Interviewer: What surface of the target does the binder cover?

Designer: The target is a cadherin-like beta sandwich domain-containing protein. The binder, a helical miniprotein of 72 residues, lies across a patch of its strands and the neighbouring loops. The structures here are modelled, so every effect on binding is a prediction.

Interviewer: The target sequence is: MANLTGFRRDNDGLFATKDPSSNIQWGLDFTDYLASGDSISSASATISTVTGDSTPLDFPTNMATDVYITGGKLVSIRLEAGSVQNVYTIKVTIVTAQGDTDARSFRVIVQEKTL

The starting binder is: SYNMAEMAEGMYDYLEEQPDDEEAEAMFDELMDLLTEYAPVAANDTRARQAIMDRMNRLYARFLAHRDERLQ

The two are predicted to dock like this:
Amino acid sequence: MANLTGFRRDNDGLFATKDPSSNIQWGLDFTDYLASGDSISSASATISTVTGDSTPLDFPTNMATDVYITGGKLVSIRLEAGSVQNVYTIKVTIVTAQGDTDARSFRVIVQEKTL
Amino acid sequence: SYNMAEMAEGMYDYLEEQPDDEEAEAMFDELMDLLTEYAPVAANDTRARQAIMDRMNRLYARFLAHRDERLQ
């Protein structure tokens, strides 16, 4: 499992923190979820939206480009923006090679990360 | 007062070192629930947003008192 900026490997209440100006990649490791010999065949993600949010958390390019699978077990996600003091829910949905569909959600807390 | 990232990271960092602290884990779960309540109002309901933020600040103060007693 890769430990990316703002992401916690052993987090029981999965969350990440993000500076609004950062444009970085985060990883979700599905190794412990997957059955022996299984792998991720496809992955997608949604980002929660809230009325009135003028600078929402978003994919820098688009979901198909910014959400991808590495090594059959890691889903990488690139995110940009987000309004300061907002919280977003990211839902990552996978389909496995053996035909299972499942999802994981985590929260992104956007705050200026200074001094 | 504290920001939300500081609160979440502070509780998480403590629990990494004290994983058997059931009271702190309950406080962390409560913070995660409050973040869930906060998200839909963060951009559109100033009064609700502030009320939930106040609840998070009181929870974090309680957490810090608990942490300090346990570690000292």
């Amino acid at each position: 499992m890769a430990n990316l900026t703002g992401f916690r490997r052993d987090n029981d209440g999965l969350f990440a923190t993000k500076d609004p100006s950062s444009n970085i990649q985060w990883g979700l490791d599905f190794t412990d979820y997957l059955a022996s010999g299984d792998s991720i065949s496809s992955a997608s993600a949604t980002i929660s939206t809230v009325t009135g949010d003028s600078t929402p958390l978003d994919f820098p390019t688009n979901m198909a480009t910014d959400v991808y699978i590495t090594g059959g077990k890691l889903v990488s996600i690139r995110l940009e923006a987000g309004s300061v003091q907002n919280v977003y829910t990211i839902k990552v949905t996978i389909v496995t090679a053996q035909g299972d569909t499942d999802a994981r959600s985590f929260r992104v807390i956007v705050q200026e990360k200074t001094l | 007062s504290y920001n939300m990232a500081e609160m979440a990271e502070g509780m998480y960092d403590y629990l990494e070192e004290q994983p058997d602290d059931e009271e702190a884990e309950a406080m962390f779960d409560e913070l995660m629930d409050l973040l869930t309540e906060y998200a839909p109002v963060a951009a559109n309901d100033t009064r609700a947003r502030q009320a939930i933020m106040d609840r998070m600040n009181r929870l974090y103060a309680r957490f810090l008192a608990h942490r300090d007693e346990r570690l000292q």

Each mutant is built on the best binder so far, the template, and compared with it. Take Y60F, in helix 3, where the tyrosine has no lasting target contact. Say whether it raises predicted binding.

Designer: It doesn't; binding is flat. The phenylalanine makes no lasting contact either. Binder E9 loses its salt bridge to target K113 at no evident cost, and Y60 stays.

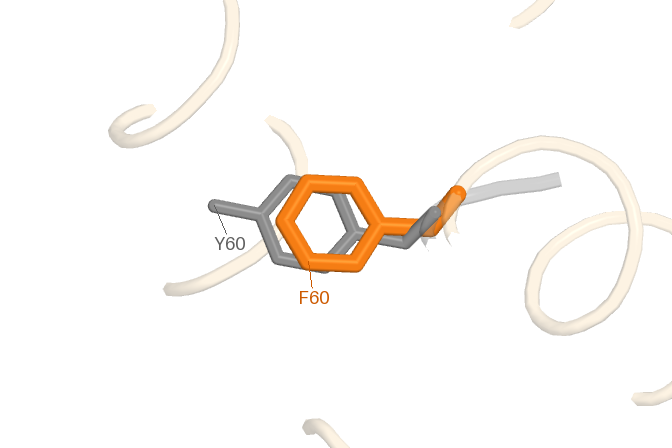
Y60F, with no target residue near enough to draw; close-ups show old side chains in gray, new ones in orange and target residues in blue. These views use one predicted model apiece and draw its polar contacts as dashes; the description keeps to bonds found in a majority of the models.

Interviewer: In L35Y+A42P, the helix 2 leucine lies against target V87, R107 and I109, and the loop alanine against target N86. In which direction does the pair push predicted binding?

Designer: Upward, and this becomes the template. Y35 keeps the leucine's partners, while P42 meets target T51. Binder A43 gains a backbone hydrogen bond with T51, and binder R49 bonds to target N86 and the Q85 backbone. Proline may stiffen the loop helpfully, but neither substitution is tested alone.

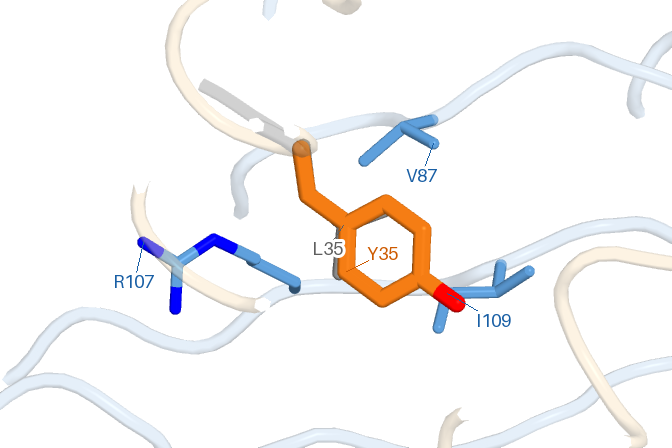
L35Y beside target V87, R107 and I109.

Interviewer: N3K changes a residue near the amino terminus that touches target Q111. Characterise its predicted effect.

Designer: Neutral: binding is essentially unaltered. Lysine also touches Q111, and its charge finds no salt bridge. The template keeps N3.

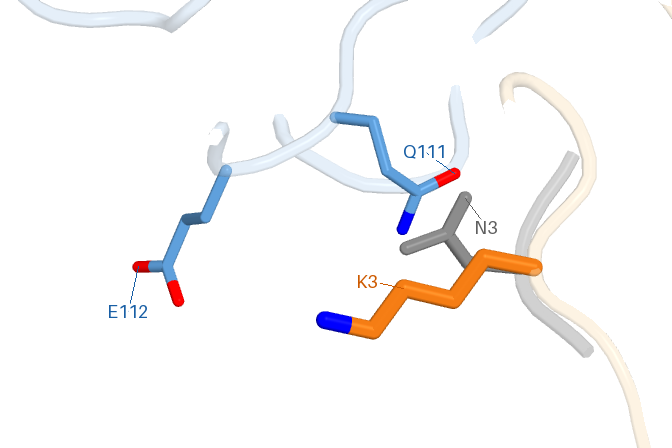
N3K near target Q111 and E112.

Interviewer: T36D replaces a helix 2 threonine that hydrogen-bonds to target R107. Is it expected to raise binding?

Designer: It is, and D36 is carried forward. Aspartate forms a salt bridge with R107. The backbone bond from binder M32 to that arginine disappears, but pairing opposite charges probably more than compensates.

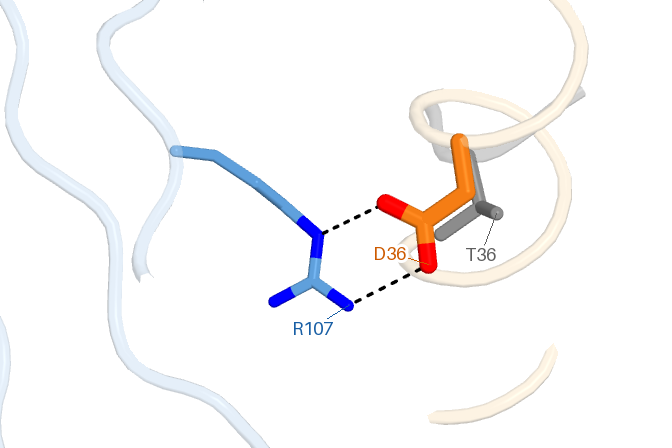
T36D beside target R107.

Interviewer: In A8V+D36W, the helix 1 alanine rests on target F15, and the aspartate pairs with R107. Which way does modelled binding move?

Designer: Sharply downward. V8 touches target F15 and I109, and W36 lies against target T89 and R107. The salt bridge is gone, and binder Y35 loses touch with R107. That is a plausible cause, though branched valine may also fit poorly at position 8.

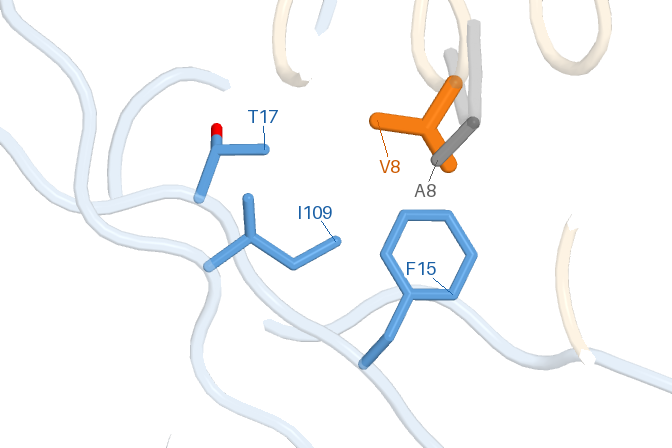
A8V among target F15, T17 and I109.

Interviewer: Consider A5H+A43L. A5, in helix 1, touches target T17 and Q111; A43 touches target G52 and bonds backbone to backbone with T51. How would you characterise the prediction?

Designer: Very unfavourable: binding suffers badly. H5 keeps the same partners, and L43 keeps the backbone bond while adding target V50 and D53. The contacts don't explain the drop, although either larger side chain might strain the fit.

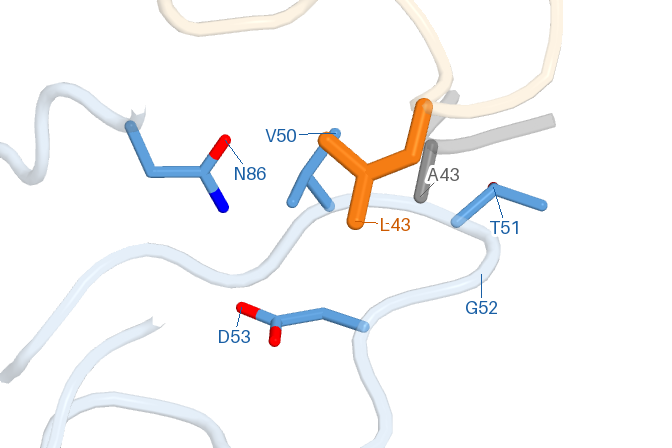
A43L beside target V50, T51, G52, D53 and N86.

Interviewer: A39I changes a helix 2 alanine that sits against target V87. Say whether it raises predicted binding.

Designer: It doesn't; it lowers it. Isoleucine still touches only V87. I infer that the helix approaches too closely here to welcome a bulkier side chain, so A39 stays.

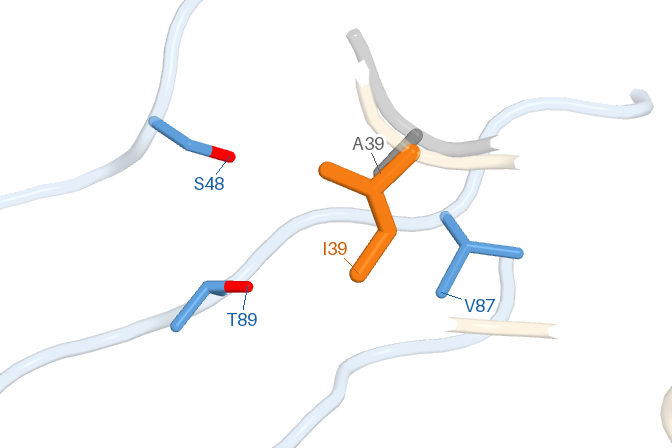
A39I near target S48, V87 and T89.

Interviewer: N3S returns to the asparagine touching target Q111. Where does it push computed binding?

Designer: Nowhere; it stays put. Serine maintains that contact, suggesting that size matters little here. Binder Y35 loses its R107 contact without evident penalty. The template is unchanged.

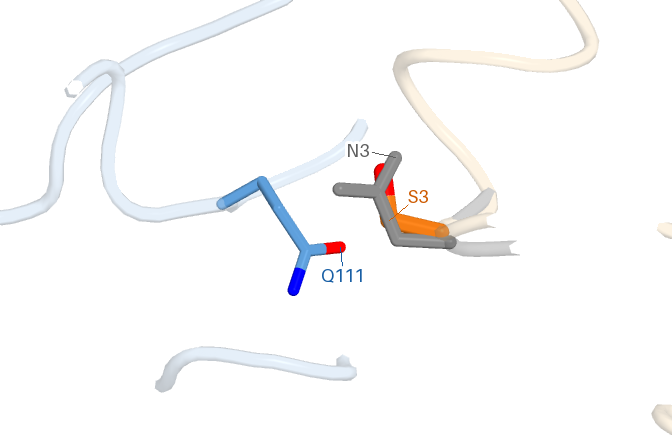
N3S beside target Q111.

Interviewer: In Y38A+P42L, the helix 2 tyrosine touches target Q85 and V87 and hydrogen-bonds to the Q85 backbone. The proline touches target T51. Characterise the expected effect.

Designer: Strongly unfavourable. The mutant has no reliable bound arrangement, so I can't describe new contacts. Alanine lacks the ring and hydroxyl, and leucine lacks proline's backbone restraint; either loss could unsettle this end of the interface.

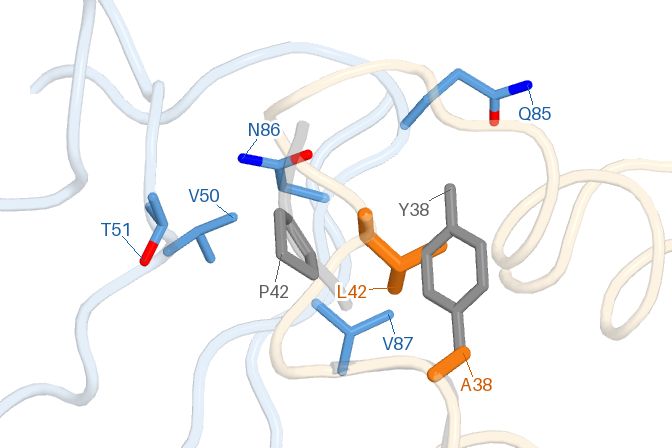
Y38A+P42L laid onto the template's pose, near target V50, T51, Q85, N86 and V87.

Interviewer: D13E lengthens a helix 1 residue that pairs with target R8 in the starting binder but has no persistent contact in the template. Does predicted binding rise?

Designer: It doesn't; it is flat. Glutamate finds no persistent partner either, so the extra reach seems to offer nothing. D13 remains.

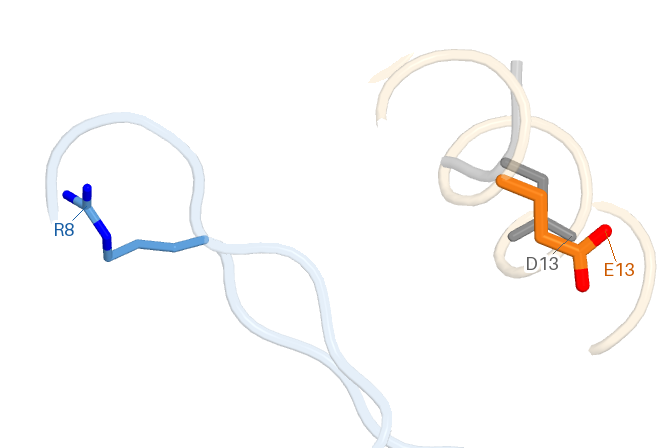
D13E near target R8.

Interviewer: F28Y+Y35L alters helix 2 twice. F28 touches target G13 and F15, and Y35 touches target V87, R107 and I109. In which direction does the prediction go?

Designer: Upward, giving a new template. Y28 keeps both contacts, reaches target R8 and hydrogen-bonds to the G13 backbone. The restored L35 touches R107 and I109. The added hydroxyl is an attractive explanation, since it supplies a polar bond while preserving the ring, but the leucine may contribute too.

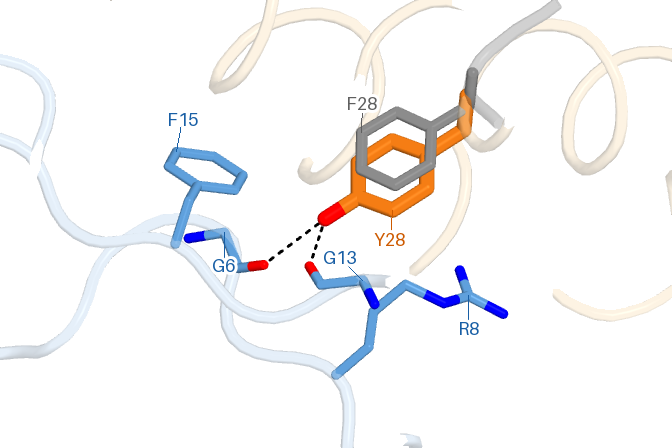
F28Y among target G6, R8, G13 and F15.

Interviewer: In Y12F+A43E, the helix 1 tyrosine covers target G6, F7, R8 and F15. A43 has its G52 contact and T51 backbone bond. What is the predicted effect?

Designer: Neutral, so neither is kept. F12 touches target T5, G6 and F15. E43 retains the backbone bond and hydrogen-bonds to target N86, but sits near negatively charged target D53. Gains and losses may cancel.

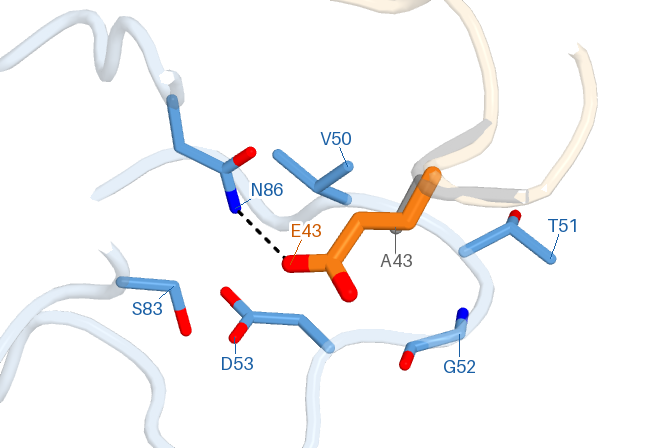
A43E near target T51, G52, D53 and N86.

Interviewer: E9N replaces a helix 1 glutamate that touches target F15 and T17, hydrogen-bonding to the latter. Say whether it raises modelled binding.

Designer: It doesn't; binding holds level. Asparagine keeps only the F15 contact, which suggests the T17 bond is worth little. E9 stays.

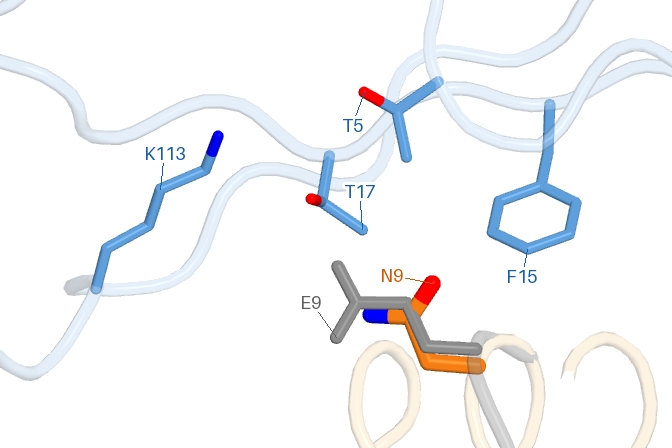
E9N near target T5, F15, T17 and K113.

Interviewer: E9V changes that same glutamate, with its F15 and T17 contacts. Which way is binding predicted to go?

Designer: Neither way, and the template stands. Valine also touches only F15. Acidic, neutral polar and hydrophobic side chains all fare alike, so this position appears tolerant.

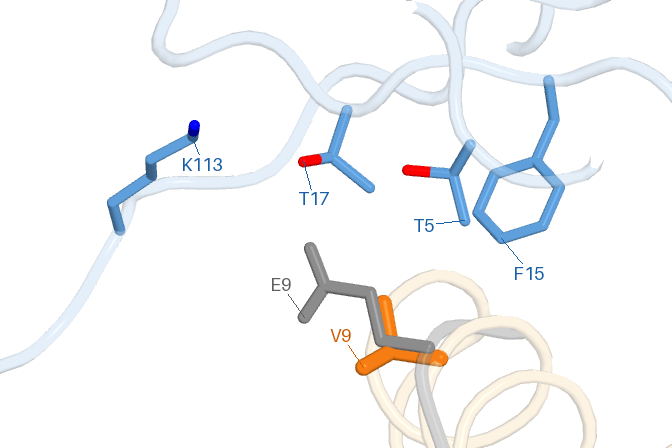
E9V near target T5, F15, T17 and K113.

Interviewer: L35F puts a ring where leucine meets target R107 and I109. Characterise its computed effect.

Designer: Neutral; L35 remains. Phenylalanine has the same partners. Elsewhere, binder N3 gains a hydrogen bond to target Q111, and binder M32 loses contact with target F15. Leucine apparently covers this patch well enough.

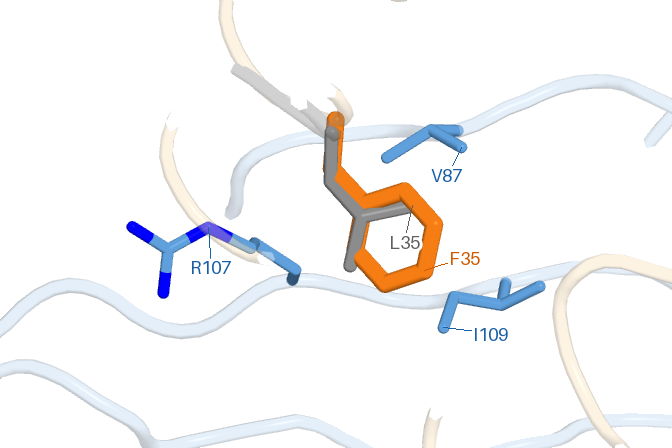
L35F beside target V87, R107 and I109.

Interviewer: A8E+A39H replaces the alanines facing target F15 and V87, respectively. Is binding expected to rise?

Designer: No, it falls steeply, despite new polar contacts. E8 forms a salt bridge with target R8, and H39 bonds to the V87 backbone and touches target Y88. However, binder E9 and Y12 both lose F15, and E9 loses its packing against T17. Crowding probably disturbs the fit, though I can't apportion blame.

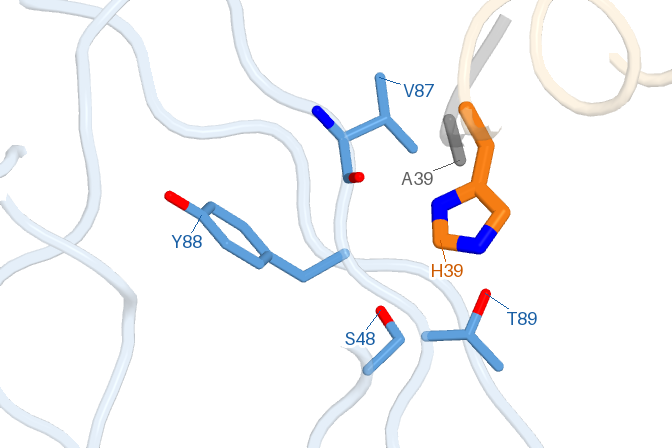
A39H near target S48, V87, Y88 and T89.

Interviewer: In A5R+P42R, the alanine touches target T17 and Q111, and the proline touches target T51. Where does predicted binding head?

Designer: Far downward, with no dependable placement on the target. A long, charged arginine may not fit at position 5, or the loop may need its proline. This mutant can't distinguish those explanations.

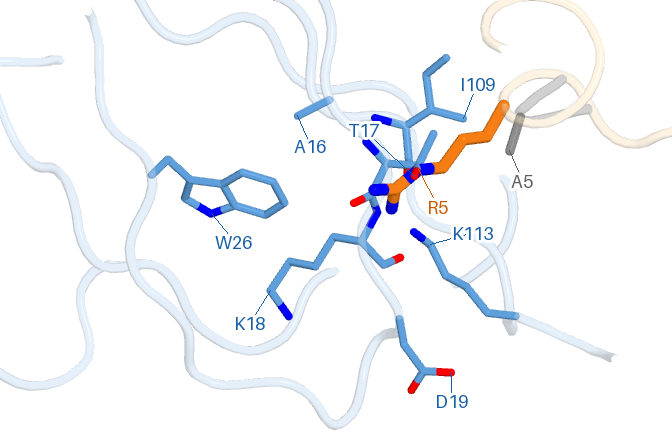
A5R, with the mutant laid onto the template's pose, near target T17, K18, D19, I109 and K113.

Interviewer: A8P+L35M changes the alanine on target F15 and the leucine on target R107 and I109. Characterise the predicted effect.

Designer: Severely unfavourable, and the bound position is again uncertain. Proline disrupts helical hydrogen bonding, and position 35 accepts other large side chains, so I suspect A8P, without a single mutant to confirm it.

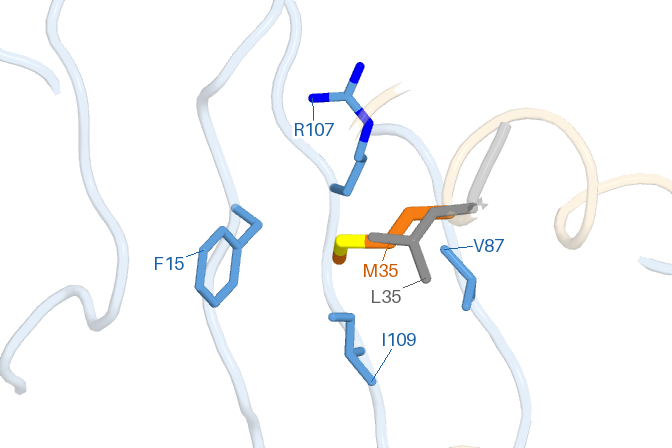
L35M, with the mutant laid onto the template's pose, near target F15, V87, R107 and I109.

Interviewer: N3H puts histidine in place of the asparagine touching target Q111. Does it raise predicted binding?

Designer: It doesn't; binding is flat. Histidine adds a hydrogen bond to Q111, but like lysine and serine it offers no advantage, perhaps because this terminal position is exposed. N3 stays.

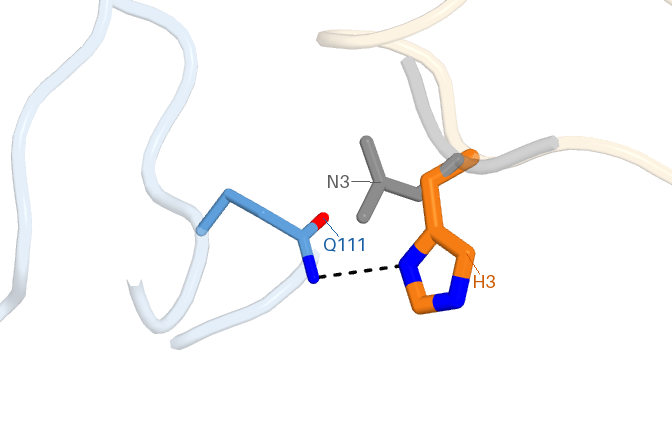
N3H beside target Q111.

Interviewer: Which binder is best overall?

Designer: The template carrying F28Y+T36D+A42P, with leucine back at position 35. It is predicted to bind far better than the starting binder, with a confidently modelled interface.

Its sequence is: SYNMAEMAEGMYDYLEEQPDDEEAEAMYDELMDLLDEYAPVPANDTRARQAIMDRMNRLYARFLAHRDERLQ

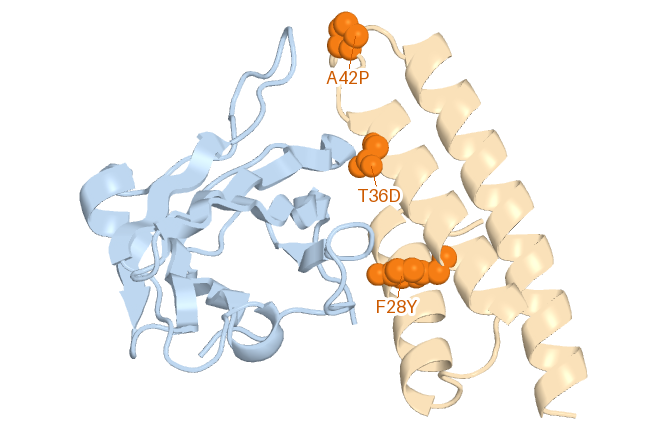
The final complex, with the target pale blue, the binder pale orange and side chains that differ from the start as orange spheres.

Interviewer: What does this target want from a binder?

Designer: The predictions favour hydrophobic cover with well-placed polar partners. Binder Y12, Y28 and M32 gather around target F15, L35 or a comparable ring covers I109, and Y38 lies on V87. The clearest single gain is aspartate at 36, opposite target R107. The modelled interface also has tyrosine hydroxyls at 28 and 38 reaching the target backbone, binder E25 pairing with target R8, and binder R49 bonding to Q85 and N86.

They also favour small residues at binder positions 5, 8 and 39, and proline at 42 beside target T51. Only position 39 is tested alone, so the others are less certain. Positions 3, 9, 13 and 60 tolerate the substitutions tried. Avoid bulk where the helices sit close, proline within helix 1, and giving up the R107 salt bridge; extra contacts alone don't ensure better predicted binding.